The target was the SF3 helicase domain of the genome polyprotein of Theiler's murine encephalomyelitis virus.

Target sequence: IPLASLCEKFKNRHDHSVTRPEPVVVVLRGAAGQGKSVTSQIIAQSVSKMAFGRQSVYSMPPDSEYFDGYENQFSVIMDDLGQNPDGEDFTVFCQMVSSTNFLPNMAHLERKGTPFTSSFIVATTNLPKFRPVTVAHYPAVDRRITFDFTVTAGPHCTTSNGMLDI

Starting minibinder, 65 residues: MYYKKLFRKFYKKNETLREFQKQGFLFRNRKTGETYDFFERAEEIFEVGFERFSGTGSFPEKYVN

Modelled complex:
């Protein structure tokens, strides 16, 4: 940005709210080979392209301890939600799907303090139900889900594994 | 606001979405039990998302710089 409005920039930064719109959450359930992964990528890419003007997708690392590579992308993909045996993935999920400020763990010192600003989340799971050990009130996870779908390859699906060349 | 027209315009221009629709994946809404194709699910997702972001939400690009 030009430096010509530095005073207004500092004033506006001081006045910024820590509240944010709660992200829209899509959960895709199903067995392996039913199209969850390719669907999650297509939805996350397309939502960001339509709403943000370009593809802007962050795929979370499998262990989810650090948000390495997070650059405030519009869409986030959480693969295999519920597979972490200590339940930390559910804790992080509840922190992301909130209207309050969330500062993800960042491995690099210069990235610490980066706020979570993503507006759209797609999670995949092979679990039929979420029973997180780290969230004592089970509905806390379920109420955060805007759309909860089971994905299956249809009877006339020409690609039985759901793989697309994108 | 009503975003169905905008999504359908976007869909017509997006070959990847149209080709994915042809793969025949089905999506069962676990709350209603209804099963629909990708196009109908994507339209719902985009409509809800667009309303949420255009109303009170600020996109980072809108405030960058």
């Amino acid at each position: 940005i030009p430096l010509a409005s530095l005073c207004e920039k500092f004033k506006n930064r001081h006045d910024h709210s820590v509240t944010r719109p709660e992200p829209v959450v899509v959960v895709l359930r199903g067995a392996a080979g039913q199209g969850k992964s390719v669907t999650s990528q297509i939805i996350a890419q397309s939502v960001s392209k339509m709403a943000f003007g370009r593809q802007s997708v962050y795929s979370m690392p499998p262990d989810s301890e650090y948000f390495d590579g997070y650059e405030n992308q519009f869409s986030v993909i959480m693969d295999d939600l519920g597979q972490n045996p200590d339940g930390e993935d559910f804790t992080v999920f509840c922190q992301m799907v909130s209207s309050t400020n969330f500062l993800p763990n960042m491995a690099h010192l210069e990235r610490k303090g980066t706020p979570f600003t993503s507006s759209f989340i797609v999670a995949t799971t092979n679990l039929p139900k979420f029973r997180p050990v780290t969230v004592a009130h089970y509905p806390a996870v379920d109420r955060r889900i805007t759309f909860d779908f089971t994905v299956t390859a249809g009877p006339h699906c020409t690609t039985s594994n759901g793989m697309l060349d994108i | 606001m009503y975003y169905k027209k905008l999504f359908r315009k976007f869909y017509k221009k997006n070959e990847t979405l149209r080709e994915f629709q042809k793969q025949g994946f089905l999506f069962r809404n676990r709350k209603t039990g209804e099963t629909y194709d990708f196009f109908e699910r994507a339209e719902e997702i985009f409509e809800v998302g667009f309303e949420r972001f255009s109303g009170t939400g600020s996109f980072p690009e809108k405030y960058v710089n």

The site combined a target helix bearing Ile42, Ser46 and Met50 with a neighboring sheet bearing Val24, Phe120, Phe147 and Phe149. The binder's three helices covered this largely hydrophobic surface, and its strand paired with the target's backbone at Thr150 and Thr152. All structures and binding effects described here were computed, not measured.

## Trial 1: F53T

F53T was predicted to weaken binding. Phe53, in the binder's third helix, had nestled among target Val24, Phe74, Ser119 and Phe120. The variant could not be placed reliably, so its contacts were unknown, but a small, polar threonine probably could not fill that pocket.

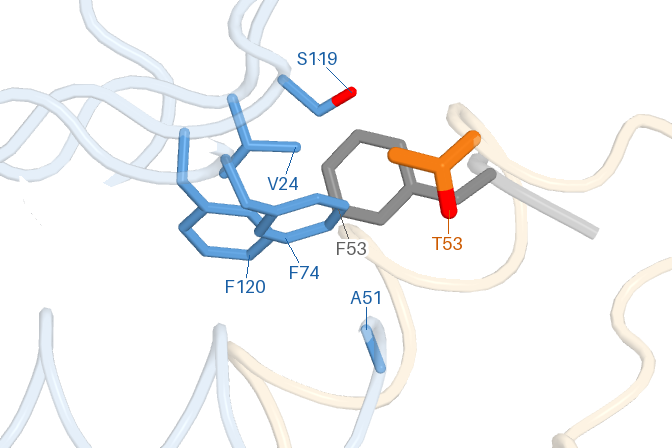
F53T, with the old side chain in gray, the new one in orange, and target Val24, Phe74, Ser119 and Phe120 in blue. These views use one predicted model apiece and draw its polar contacts as dashes; some don't hold up in repeat predictions, and the text doesn't count them.

## Trial 2: Q23K

Q23K gave a predicted gain and became the incumbent, the best design so far. At this position in the binder's second helix, glutamine and lysine both only grazed target Cys157, so the contacts did not explain the result.

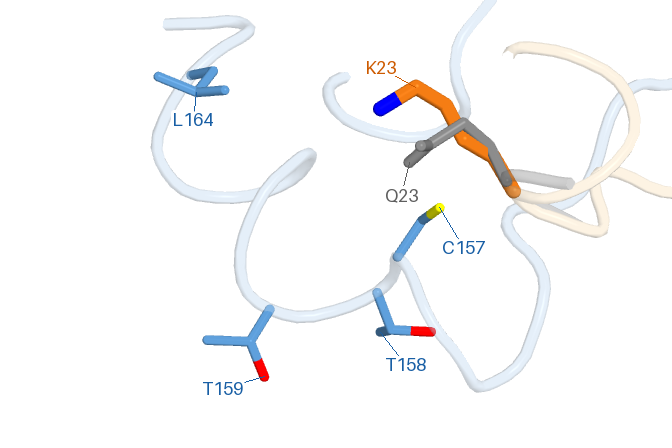
Q23K beside target Cys157, Thr158, Thr159 and Leu164.

## Trial 3: F25H

F25H left predicted binding about the same and was not kept. On the binder's strand, Phe25 had touched target Gln34, Gly35, Ala153 and Cys157. Histidine retained only Ala153 but hydrogen-bonded to the Gly154 backbone. That bond and a new salt bridge from binder Lys23 to target Asp165 may have offset the lost packing.

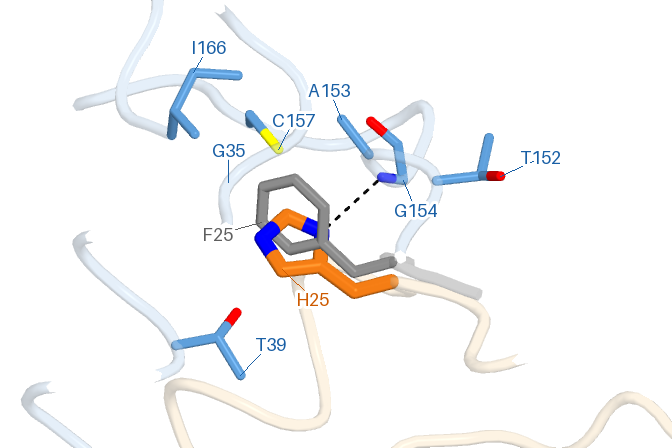
F25H with target Gly35, Ala153, Gly154 and Cys157.

## Trial 4: R52K

With R52K, predicted binding was essentially unchanged, and the incumbent stood. Both residues leaned from the third helix onto target Val24, suggesting that either long, positive side chain could serve.

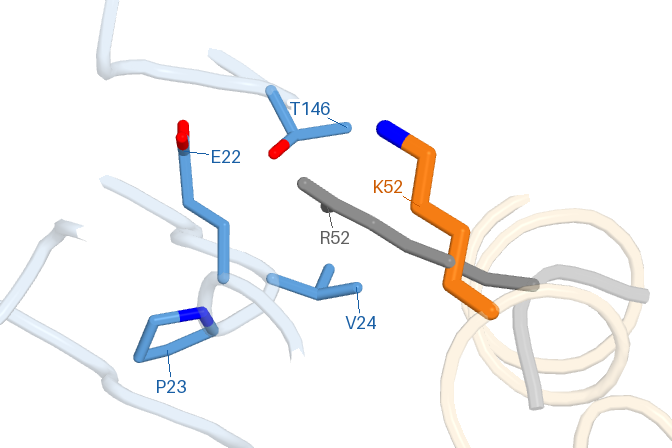
R52K near target Glu22, Pro23, Val24 and Thr146.

## Trial 5: Y63N

The Y63N variant was expected to be a stronger binder and was carried forward. Tyr63, in the binder's C-terminal loop, had no persistent partner. Asparagine rested against target Met50 and hydrogen-bonded to its backbone, so the short amide may have helped tether the tail.

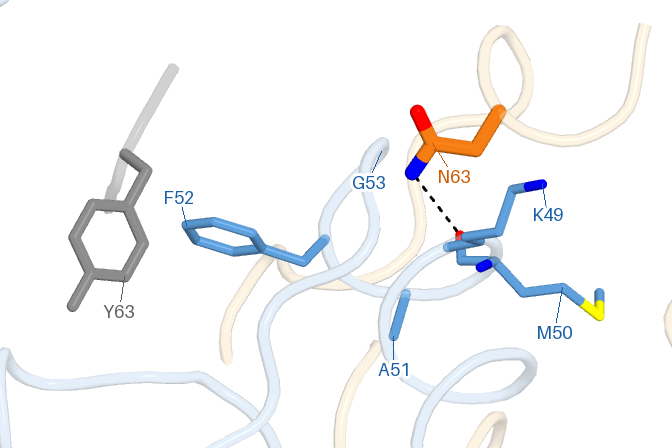
Y63N near target Lys49, Met50 and Ala51, with the old binder overlaid on the new pose.

## Trial 6: F46M

F46M brought a predicted loss and was dropped. Phe46, in the third helix, had lain against target Met50. Methionine kept that contact and also reached target Val47, so the contacts alone did not account for the loss. A rigid ring may suit this surface better than a flexible chain.

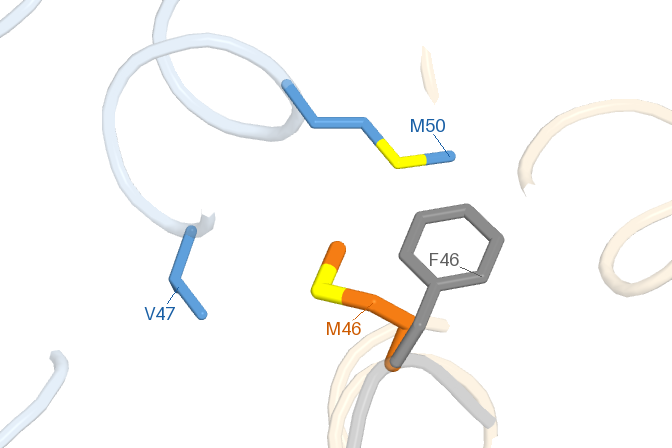
F46M with target Val47 and Met50.

## Trial 7: K23Q

The reversal K23Q made little predicted difference, so Lys23 stayed. In the incumbent, lysine touched target Ile166, whereas glutamine merely brushed His156 and Cys157. The tie suggested that lysine's earlier advantage was uncertain or depended on the surrounding sequence.

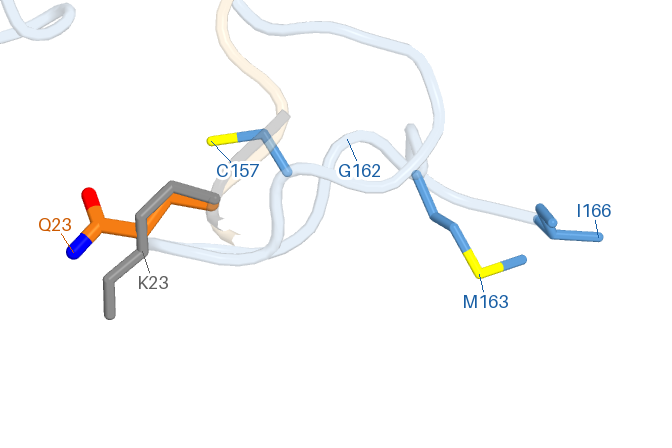
K23Q beside target Cys157, Gly162, Met163 and Ile166.

## Trial 8: N29S/R52K

Predicted binding was stronger with N29S/R52K, and both mutations entered the incumbent. Ser29, on the binder's strand, met target Phe149 as asparagine had, and Lys52 preserved the contact with target Val24. Elsewhere, binder Lys31 gained a hydrogen bond to the target's Thr146 backbone, and binder Phe46 reached target Ser46 and Val47.

R52K alone had been neutral in an earlier design, hinting that the smaller serine let the adjoining loop settle. N29S was never tried alone, however, so the gain belonged to the pair.

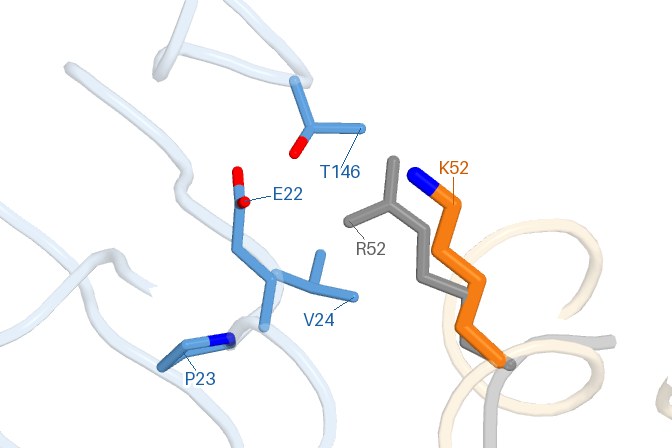
R52K with target Glu22, Pro23, Val24 and Thr146.

## Trial 9: R30K

R30K yielded a slight predicted gain and was retained. Binder Arg30, in the loop after the strand, had formed a salt bridge with target Asp148 but also crowded the positive target Arg29. Lysine lost the bridge, kept the packing and backbone pairing with Asp148, and hydrogen-bonded to the target's Pro128 backbone. Reduced repulsion and the new bond may have narrowly outweighed the loss.

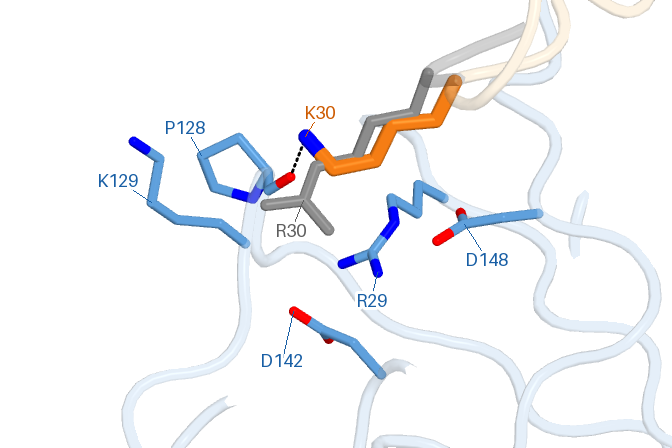
R30K among target Arg29, Pro128 and Asp148.

## Trial 10: R28Y/F50M

R28Y/F50M was predicted to bind about as well as the incumbent and was set aside. On the strand, Tyr28 kept arginine's backbone bond to target Thr150 and added packing there. In the third helix, Phe50 had touched target Met50 and Ala51, while its replacement touched only Ala51. The pose shifted, with binder Lys30 losing its hydrogen bonds and binder Gln21 gaining one to target Asp165, perhaps an even exchange.

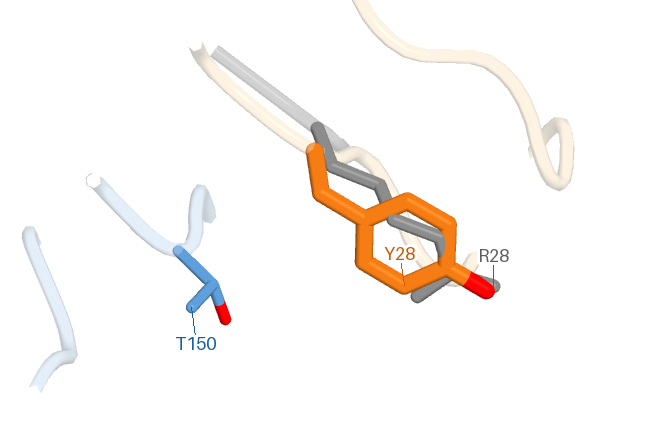
R28Y beside target Thr150.

## Trial 11: F50M

Alone, F50M also produced no clear predicted change and was not adopted. The side chain again kept target Ala51 and lost target Met50. An aromatic ring thus seemed dispensable here, although the same substitution had been costly at binder position 46.

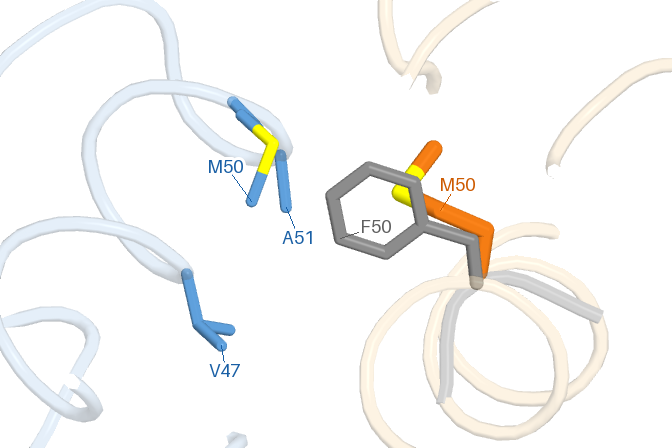
F50M with target Val47, Met50 and Ala51.

## Trial 12: K30Q

Predicted binding held level with K30Q, and Lys30 remained. Glutamine preserved the hydrogen bonds to the backbones of target Pro128 and Asp148, and it also touched target Arg29. A neutral amide sufficed, implying that this loop position did not need a positive charge.

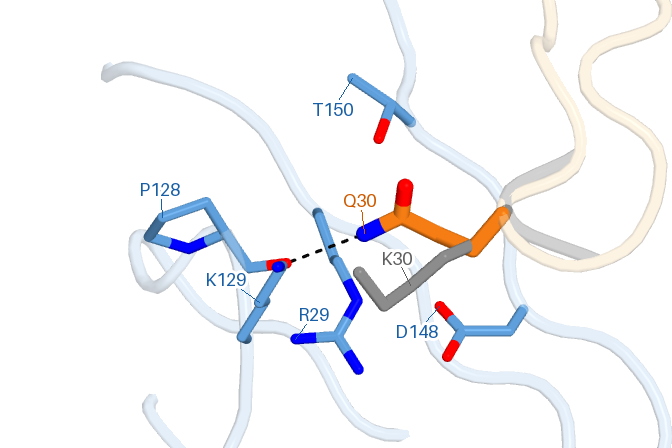
K30Q among target Arg29, Pro128 and Asp148.

## Trial 13: P60N

P60N was neutral in the prediction and was not carried forward. Pro60, in the binder's tail, had made no lasting contact. Asparagine touched target Ile1 and formed a backbone hydrogen bond with target Ala51. Meanwhile binder Phe53 lost its contact with target Val24, which may have cancelled any benefit.

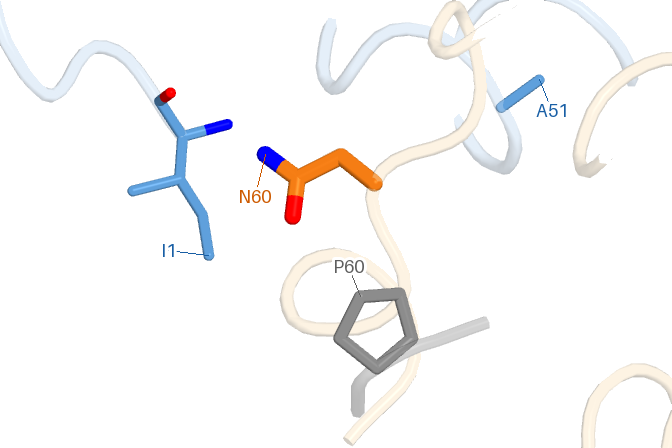
P60N near target Ile1 and Ala51, with the old binder overlaid on the new pose.

## Trial 14: F10V

The F10V variant was expected to be a far weaker binder and was discarded. From the first helix, Phe10 had spanned target Lys49 and Met50, but valine reached only Met50. The short, branched side chain probably covered too little of the target helix, and valine is also less favorable within a helix. New contacts with target Leu164 and Ile166 did not compensate.

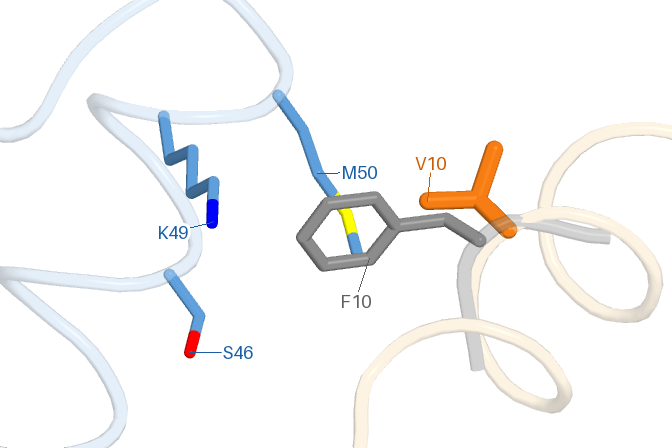
F10V with target Ser46, Lys49 and Met50.

## The resulting design

The best design carried Q23K/N29S/R30K/R52K/Y63N. Its predicted binding was far stronger than that of the start, and its interface was modelled with confidence.

Final sequence: MYYKKLFRKFYKKNETLREFQKKGFLFRSKKTGETYDFFERAEEIFEVGFEKFSGTGSFPEKNVN

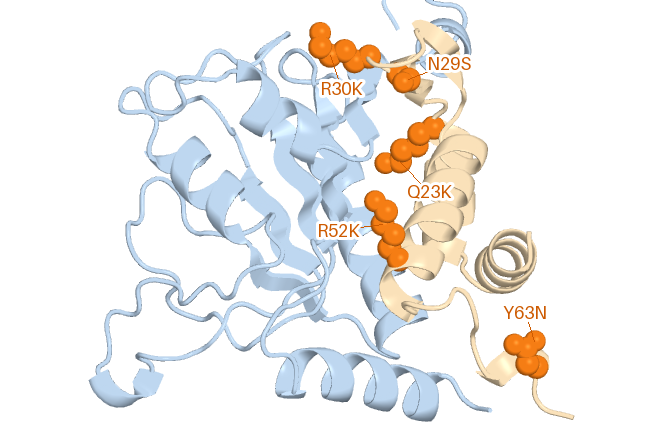
The final complex, with the target in pale blue, the binder in pale orange and the side chains that differ from the start as orange spheres.

## What the predictions favored

The predictions favored large aromatic residues at binder positions 10 and 46, against the target helix around Met50, and at 53, in the pocket lined by target Val24, Phe74 and Phe120. Binder Phe20, Phe27, Phe38 and Ile45 extended this hydrophobic face but were never varied. Binder positions 24, 26, 28 and 30 supplied backbone pairing along the target from Gly154 to Asp148.

At the binder's rim, polar side chains fared well: lysine or glutamine at 30, Ser29 together with Lys52, Asn63 and, less certainly, Lys23. The last two had no steady contact in the final model. Position 25 tolerated histidine, and position 50 methionine. The choices to avoid were smaller or more flexible replacements for Phe46, Phe53 and especially Phe10, and, more mildly, an arginine at position 30 facing target Arg29.